A binder for this site on a GRAM domain-containing protein from Bacteroidota had to cover greasy side chains without stranding the polar groups among them. The site's loops mix aromatic rings, isoleucine and methionine with serine, histidine and backbone groups, which need new hydrogen-bond partners when they lose water.

Target sequence: MNPTELIAEETKIDTWTIHYTPPSGGIFNGKLTVTNQKLHFVANYNMSLKGLLEDELYIKNGSEGHLTIPKSRITKVETHKSFFHKKVIVSMDNGQNHIFNYGMLNIDKVAEAIAAK

Starting binder sequence: SIKTIISILKGEVPAILQQIEDTYIKADEILENEGSLKKVAKQLKKVAKLQKMKKATIKAIKTLEKLLQ

Predicted complex (target, then binder):
Amino acid sequence: MNPTELIAEETKIDTWTIHYTPPSGGIFNGKLTVTNQKLHFVANYNMSLKGLLEDELYIKNGSEGHLTIPKSRITKVETHKSFFHKKVIVSMDNGQNHIFNYGMLNIDKVAEAIAAK
Amino acid sequence: SIKTIISILKGEVPAILQQIEDTYIKADEILENEGSLKKVAKQLKKVAKLQKMKKATIKAIKTLEKLLQ
Repeated sequence: MNPTELIAEETKIDTWTIHYTPPSGGIFNGKLTVTNQKLHFVANYNMSLKGLLEDELYIKNGSEGHLTIPKSRITKVETHKSFFHKKVIVSMDNGQNHIFNYGMLNIDKVAEAIAAK
Repeated sequence: SIKTIISILKGEVPAILQQIEDTYIKADEILENEGSLKKVAKQLKKVAKLQKMKKATIKAIKTLEKLLQ
């Protein structure tokens, strides 16, 4: 996904370097970009998310794919905070959870951006 | 082959990330259950070693990818 391909009225809110855990498990370091309509996650170093995501959420970009979550499919946004793990849990309409872990850093801005419309 | 080595190294990065996550989970447990800063510091030292290993692995991948250009 190319952030400059925001067509209709999609506008970028912010971008973070963060860890991502798909519903199937595993940990990917990458960049989360949140817009008014979607979450976009691109794994660093060409690490592949292929086969780990629901087909509609996996957007192919060359040889590697990216996560795209429409906000319309998000049913719940929660934070979980321990000293070393500040996470946001994004629950989808199919019951699956996507987790973004910012470590010791402040997750609240990430959670607010995800919940914003 | 260089491609095979790259593939092996790329498989190692997620494994290192998992070890870092597990080490931080252990550090959280120690802090919550015992409060021992000495034991937490030992876990953070392990994280630092794993981060170095991850960076070296990524650097090796990038170096080998340049050889394929």

Every structure and every effect described here came from computation, and none was measured.

The binder was a helical miniprotein of 69 residues. Along its first helix, Lys10 and Val13 lay against target Met47, Leu17 and Glu21 against target Ile27, and Tyr24, Ala27, Asp28 and Leu31 against the target loop from Ser82 to His85. From its second helix, Val40 and Leu44 reached target Phe84, while Ile58 and Lys62 met target Tyr45. Each mutant was made from the best design so far, and mutations always refer to the binder.

## Mutant 1: position 21

E21G was predicted to be severely damaging. Glu21 had rested on target Ile27 and hydrogen-bonded to target His85, whereas the mutant could not be placed reliably. Glycine offers no side chain for either contact and may also have loosened the helix.

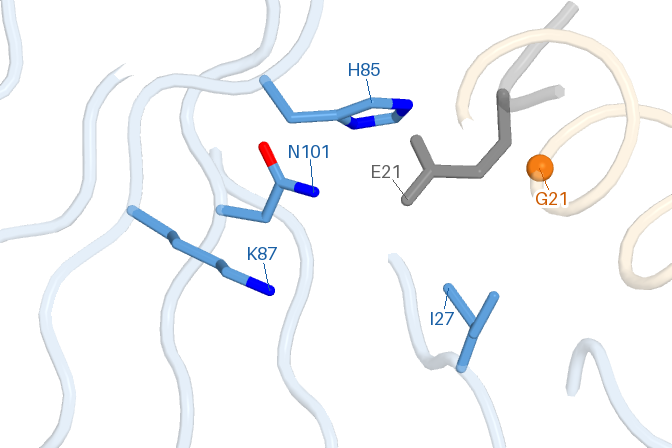
E21G near target Ile27 and His85, with the old side chain gray, the new one orange and target residues blue. The close-ups each come from a single predicted structure, whose polar contacts are dashed; only those that persist from model to model count as bonds in the text.

## Mutant 2: positions 10 and 21

K10I with E21L was expected to give a far weaker binder, and no credible complex emerged. Isoleucine might have replaced Lys10 against target Met47, but leucine's side chain could not reproduce the hydrogen bond to target His85. Either mutation could have been responsible.

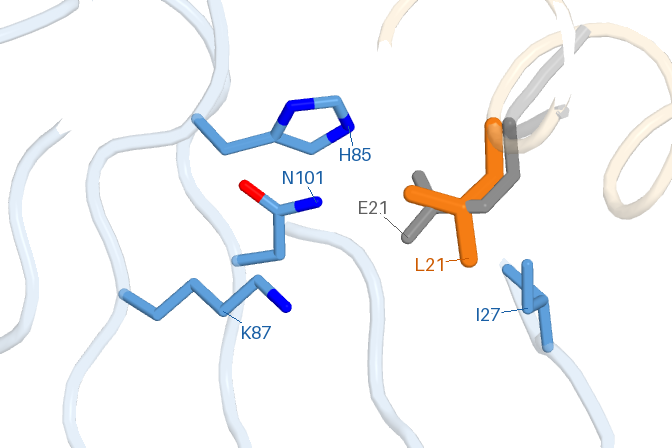
E21L laid onto the earlier pose, beside target Ile27 and His85.

## Mutant 3: positions 18 and 28

Together, Q18F and D28Y were predicted to be very damaging, leaving the binding geometry uncertain. Gln18 had only grazed target Ile27, but Asp28 had hydrogen-bonded to target Ser82, His85 and the backbone of Phe83 and Phe84. Exchanging that compact carboxylate for a bulky ring seemed the likelier cause.

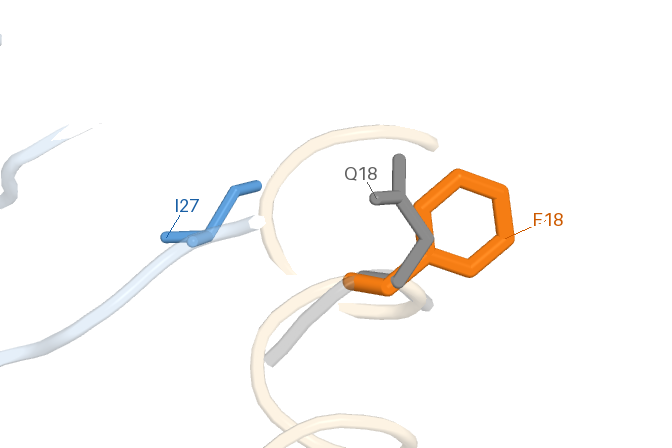
Q18F superimposed on the earlier pose, with target Ile27.

## Mutant 4: positions 25 and 28

The I25S, D28M mutant was expected to bind far more weakly. It found no dependable position on the target. Ile25 had made only a glancing contact with target His85, so suspicion fell on the methionine, a poor substitute for aspartate as a hydrogen-bond acceptor.

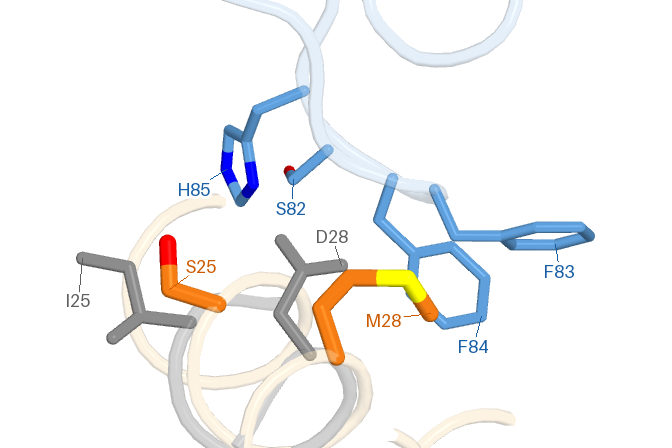
D28M and I25S on the earlier pose, along target Ser82 to His85.

## Mutant 5: positions 28 and 62

Heavy damage was predicted for D28S with K62Y, and the complex was poorly defined. Serine is polar, but probably too short to span the loop as aspartate had. The mutation of Lys62, previously against target Tyr45, may have contributed.

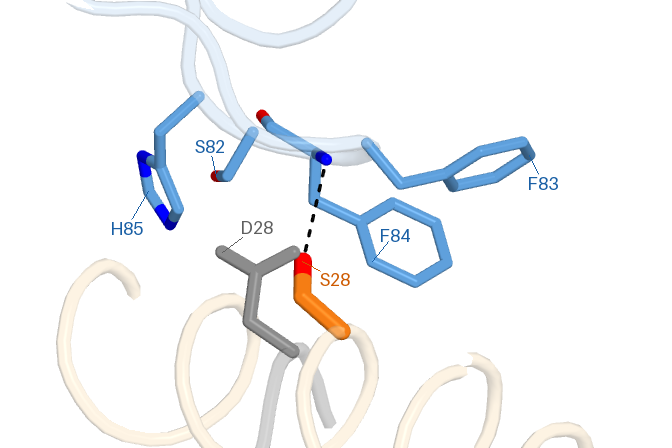
D28S with target Ser82, Phe83, Phe84 and His85.

## Mutant 6: positions 17, 25 and 31

Combining L17H, I25Q and L31M gave a much weaker predicted binder. Leu17 had covered target Ile27, Ile25 had brushed target His85, and Leu31 had met target Phe83. A polar histidine may have suited Ile27 poorly, but without a trustworthy structure the cause stayed open.

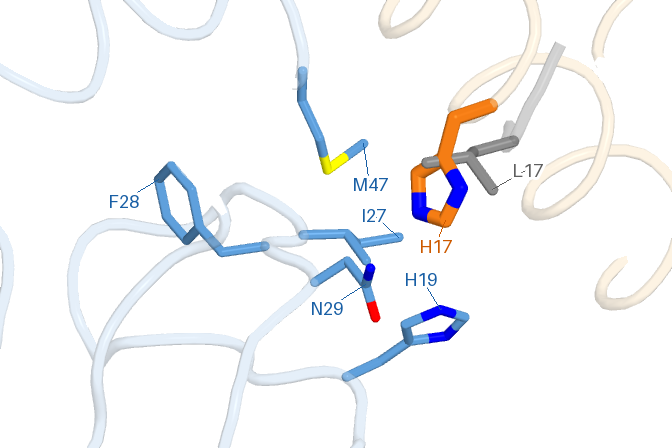
L17H among target His19, Ile27, Phe28, Asn29 and Met47.

## Mutant 7: positions 21, 28 and 58

E21Y, D28H and I58W were predicted to be strongly damaging as a set. Rings replaced both carboxylates that had bonded to target His85, as well as the isoleucine on target Tyr45. No convincing arrangement resulted, plausibly through crowding and lost hydrogen bonds. The starting sequence remained the best design so far.

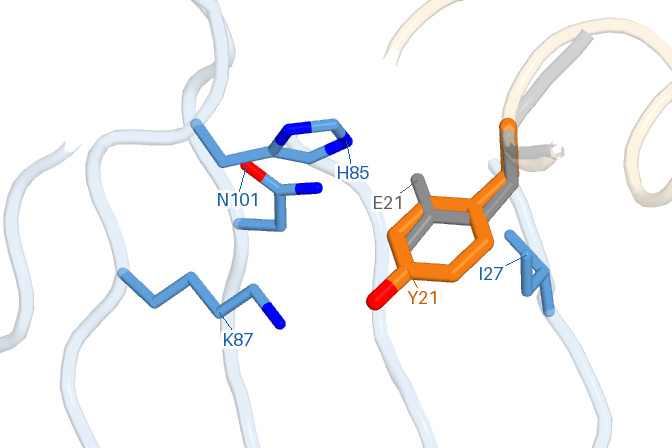
E21Y overlaid on the earlier pose, near target Ile27 and His85.

## Mutant 8: positions 14, 21 and 65

The combination of P14M, E21D and E65Q was predicted to be advantageous and was carried forward. Pro14 had lacked a steady partner, whereas Met14 reached target Phe28. Asp21 kept the contact with target Ile27 and the hydrogen bond to His85, and now also leaned on that histidine. Gln65 skimmed target Tyr45 and Asn46, and binder Lys10 gained a hydrogen bond to the Asn46 backbone. Trading a helical proline for a nonpolar contact was an attractive explanation, although no mutation was tested alone.

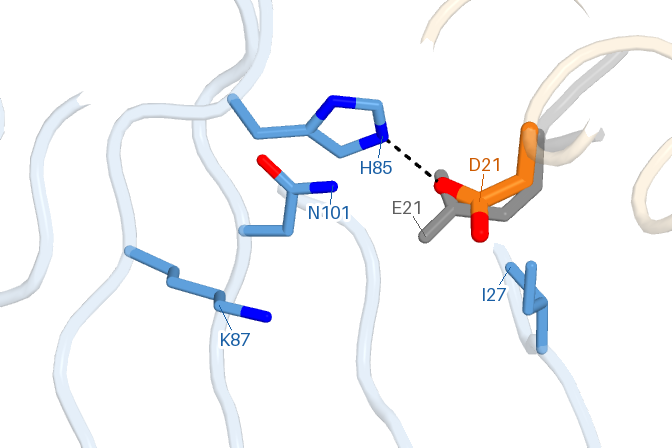
E21D with target Ile27, His85, Lys87 and Asn101.

## Mutant 9: position 27

A27I alone was expected to make a far weaker binder. Ala27 had sat against target Phe84, and with isoleucine the binder had no reliable placement. The branched side chain probably took space that the ring needed.

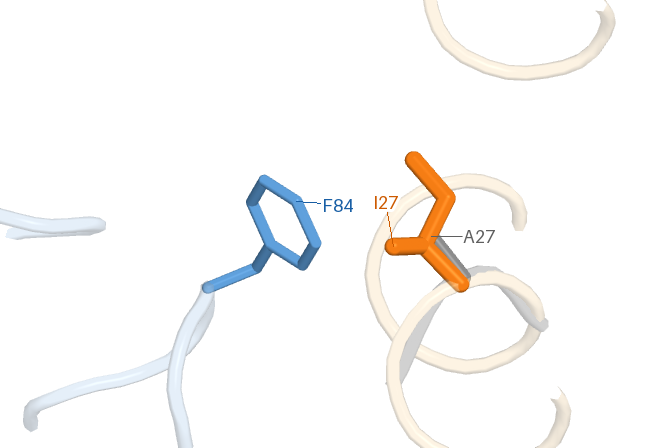
A27I placed on the earlier pose, next to target Phe84.

## Mutant 10: positions 14, 18 and 21

Weaker binding was predicted for M14N, Q18T and D21S together. Asn14 only brushed target Phe28, and Thr18 stayed as marginal on target Ile27 as glutamine had been. Ser21 still hydrogen-bonded to target His85 but gave up aspartate's packing. The thinner coverage apparently outweighed a new bond from binder Gln65 to the backbone of target Tyr45.

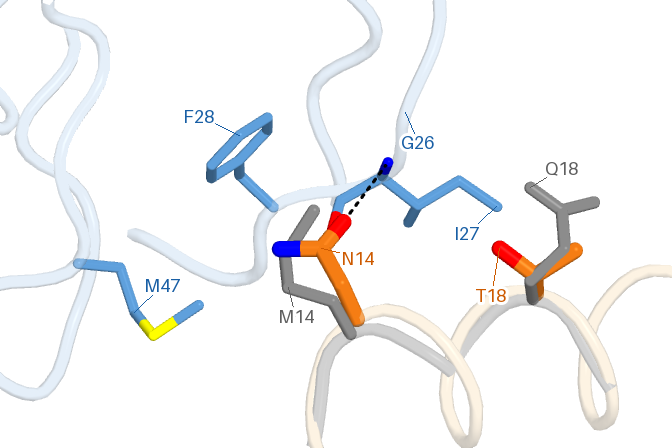
M14N and Q18T facing target Gly26, Ile27, Phe28 and Met47.

## Mutant 11: position 10

The charge reversal K10E was predicted to be damaging. Lys10 had lain along target Met47 and bonded to the backbone of target Asn46, while Glu10 hardly reached either. Lysine can donate a hydrogen bond to a backbone carbonyl and glutamate cannot, which may explain part of the loss.

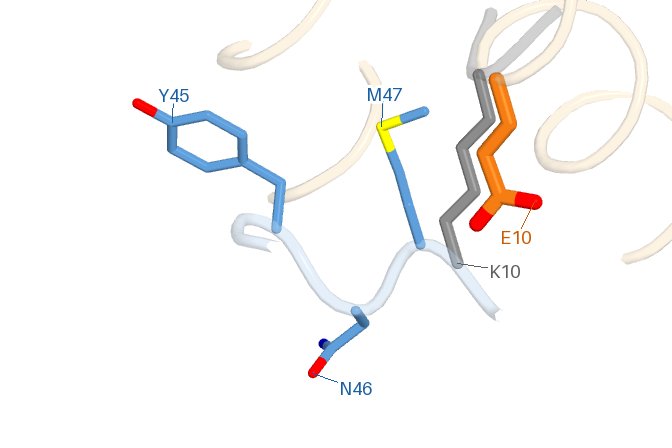
K10E beside target Tyr45, Asn46 and Met47.

## Mutant 12: positions 17, 24 and 25

With L17V, Y24I and I25D, the binder was expected to be weaker. Val17 and Ile24 retained their target partners, and Asp25 gained a hydrogen bond to target His85. However, the binder shifted, and its Asp21 and Asp28 both lost their bonds to that histidine. The new carboxylate may have competed with them.

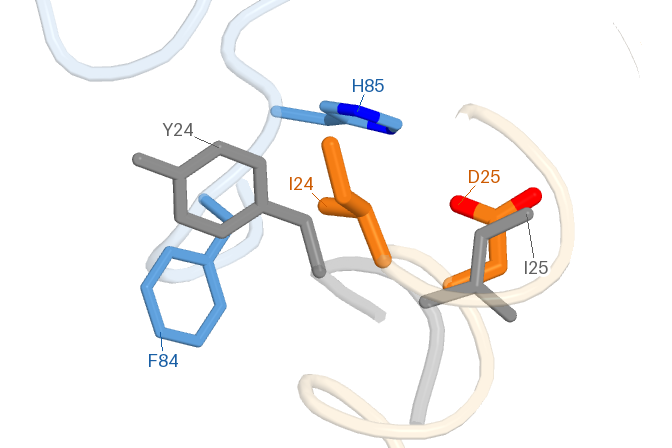
Y24I and I25D with target Phe84 and His85.

## Mutant 13: positions 28 and 65

D28G plus Q65G was predicted to be highly damaging, with no well-defined complex. Gln65 had scarcely contacted target Tyr45 and Asn46, so removal of the Asp28 hydrogen bonds was the more plausible cause. Two glycines could also have destabilized the helices.

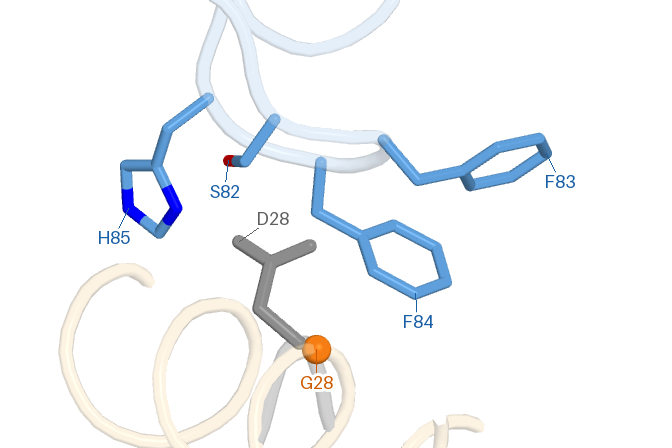
D28G mapped onto the earlier pose, by target Ser82 to His85.

## Mutant 14: positions 25, 27 and 31

I25S, A27M and L31W together gave a weaker predicted binder. Ser25 formed hydrogen bonds to target His85 and Met27 stayed on target Phe84, but Trp31 largely lost leucine's contact with target Phe83. Binder Leu44 came off Phe84, binder Asp28 lost its bond to His85, and binder Asp21 now bonded to His85 through its backbone and also to target Asn101. The larger side chains may have disturbed the fit around the two rings.

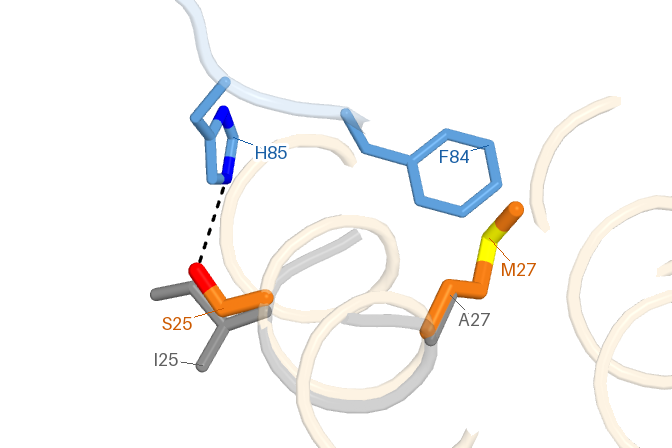
I25S and A27M against target Phe84 and His85.

## Mutant 15: positions 18 and 44

Q18I with L44V was predicted to be advantageous, and this became the best design so far. Ile18 settled onto target Ile27, which glutamine had merely grazed. The smaller Val44 still reached target Phe84, and binder Met14 added a contact with target Gly26. Better nonpolar coverage of Ile27 was a reasonable explanation, though the two effects were not separated.

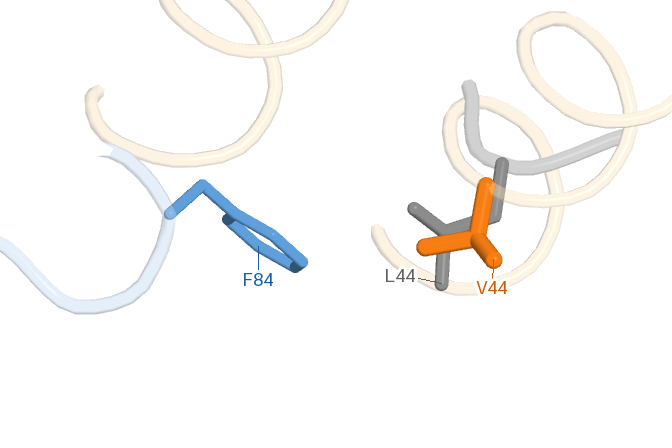
L44V next to target Phe84.

## Mutant 16: position 25

On its own, I25S was expected to yield a stronger binder, and it was kept. Where isoleucine had hardly met target His85, Ser25 hydrogen-bonded to it through both side chain and backbone. Binder Asp21 exchanged its side-chain bond to His85 for a backbone one, and binder Met14 left target Gly26 and Ile27. A small hydroxyl apparently suited the histidine, suggesting that the earlier mutants containing I25S had suffered from their other mutations.

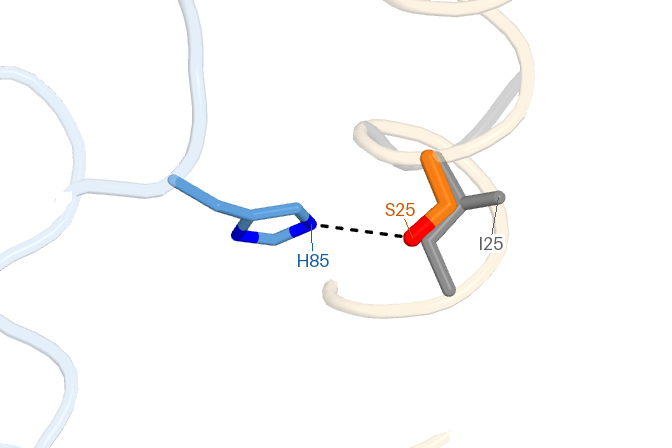
I25S beside target His85.

## Mutant 17: positions 17 and 28

A large loss of binding was predicted for L17D with D28E. Glu28 preserved the bonds to target Ser82 and the Phe83 and Phe84 backbone, and touched more of that loop. Asp17 stayed on target Ile27 but lost target Phe28. Binder Met14 and Ile18 came off target Met47 and Ile27, respectively, and Ser25 lost its backbone bond to target His85. A charge on a nonpolar patch, a longer side chain displacing the helix, or both could have been responsible.

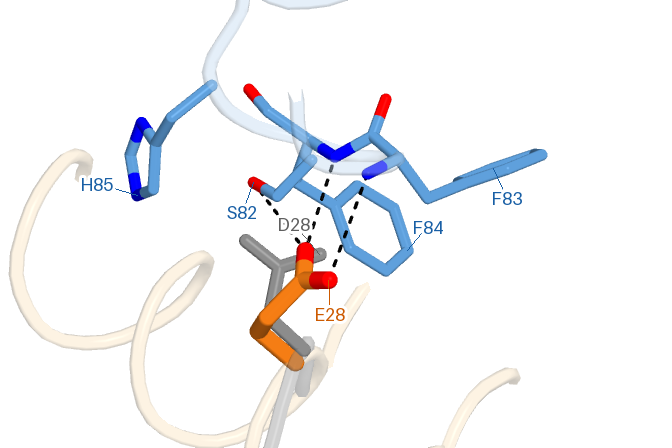
D28E with target Ser82, Phe83, Phe84 and His85.

## The final design

The best design overall was mutant 16, carrying P14M, Q18I, E21D, I25S, L44V and E65Q. It was predicted to bind far more strongly than the start, through a confidently modelled interface.

Final binder sequence: SIKTIISILKGEVMAILIQIDDTYSKADEILENEGSLKKVAKQVKKVAKLQKMKKATIKAIKTLQKLLQ

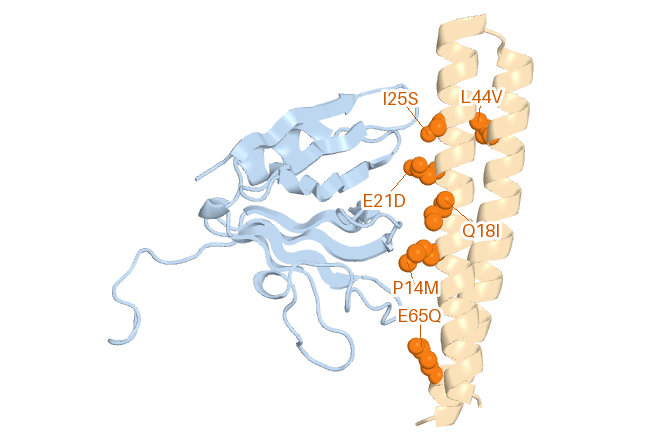
The final complex, with the target pale blue, the binder pale orange and side chains that differ from the start as orange spheres.

## What this target wanted

The predictions favored compact polar side chains against the target's Ser82 to His85 loop: binder Asp28 for Ser82 and the loop backbone, and Ser25 and Asp21 for His85. They favored nonpolar cover beside these, with binder Met14, Leu17 and Ile18 over the patch formed by target Ile27, Phe28 and Met47. Binder Tyr24, a small Ala27, Val40 and Val44 surrounded target Phe84, and Leu31 met target Phe83. Binder Lys10 supplied a donor for the backbone of target Asn46, while Ile58 and Lys62 covered target Tyr45.

Single mutations argued against glycine at binder position 21, isoleucine at 27 and glutamate at 10. Combined mutations argued, less directly, against polar residues at 14 and 17 and extra bulk at 27 and 31. Every mutant that replaced Asp28 was predicted to bind far more weakly, so although each carried another mutation, the predictions favored keeping that aspartate.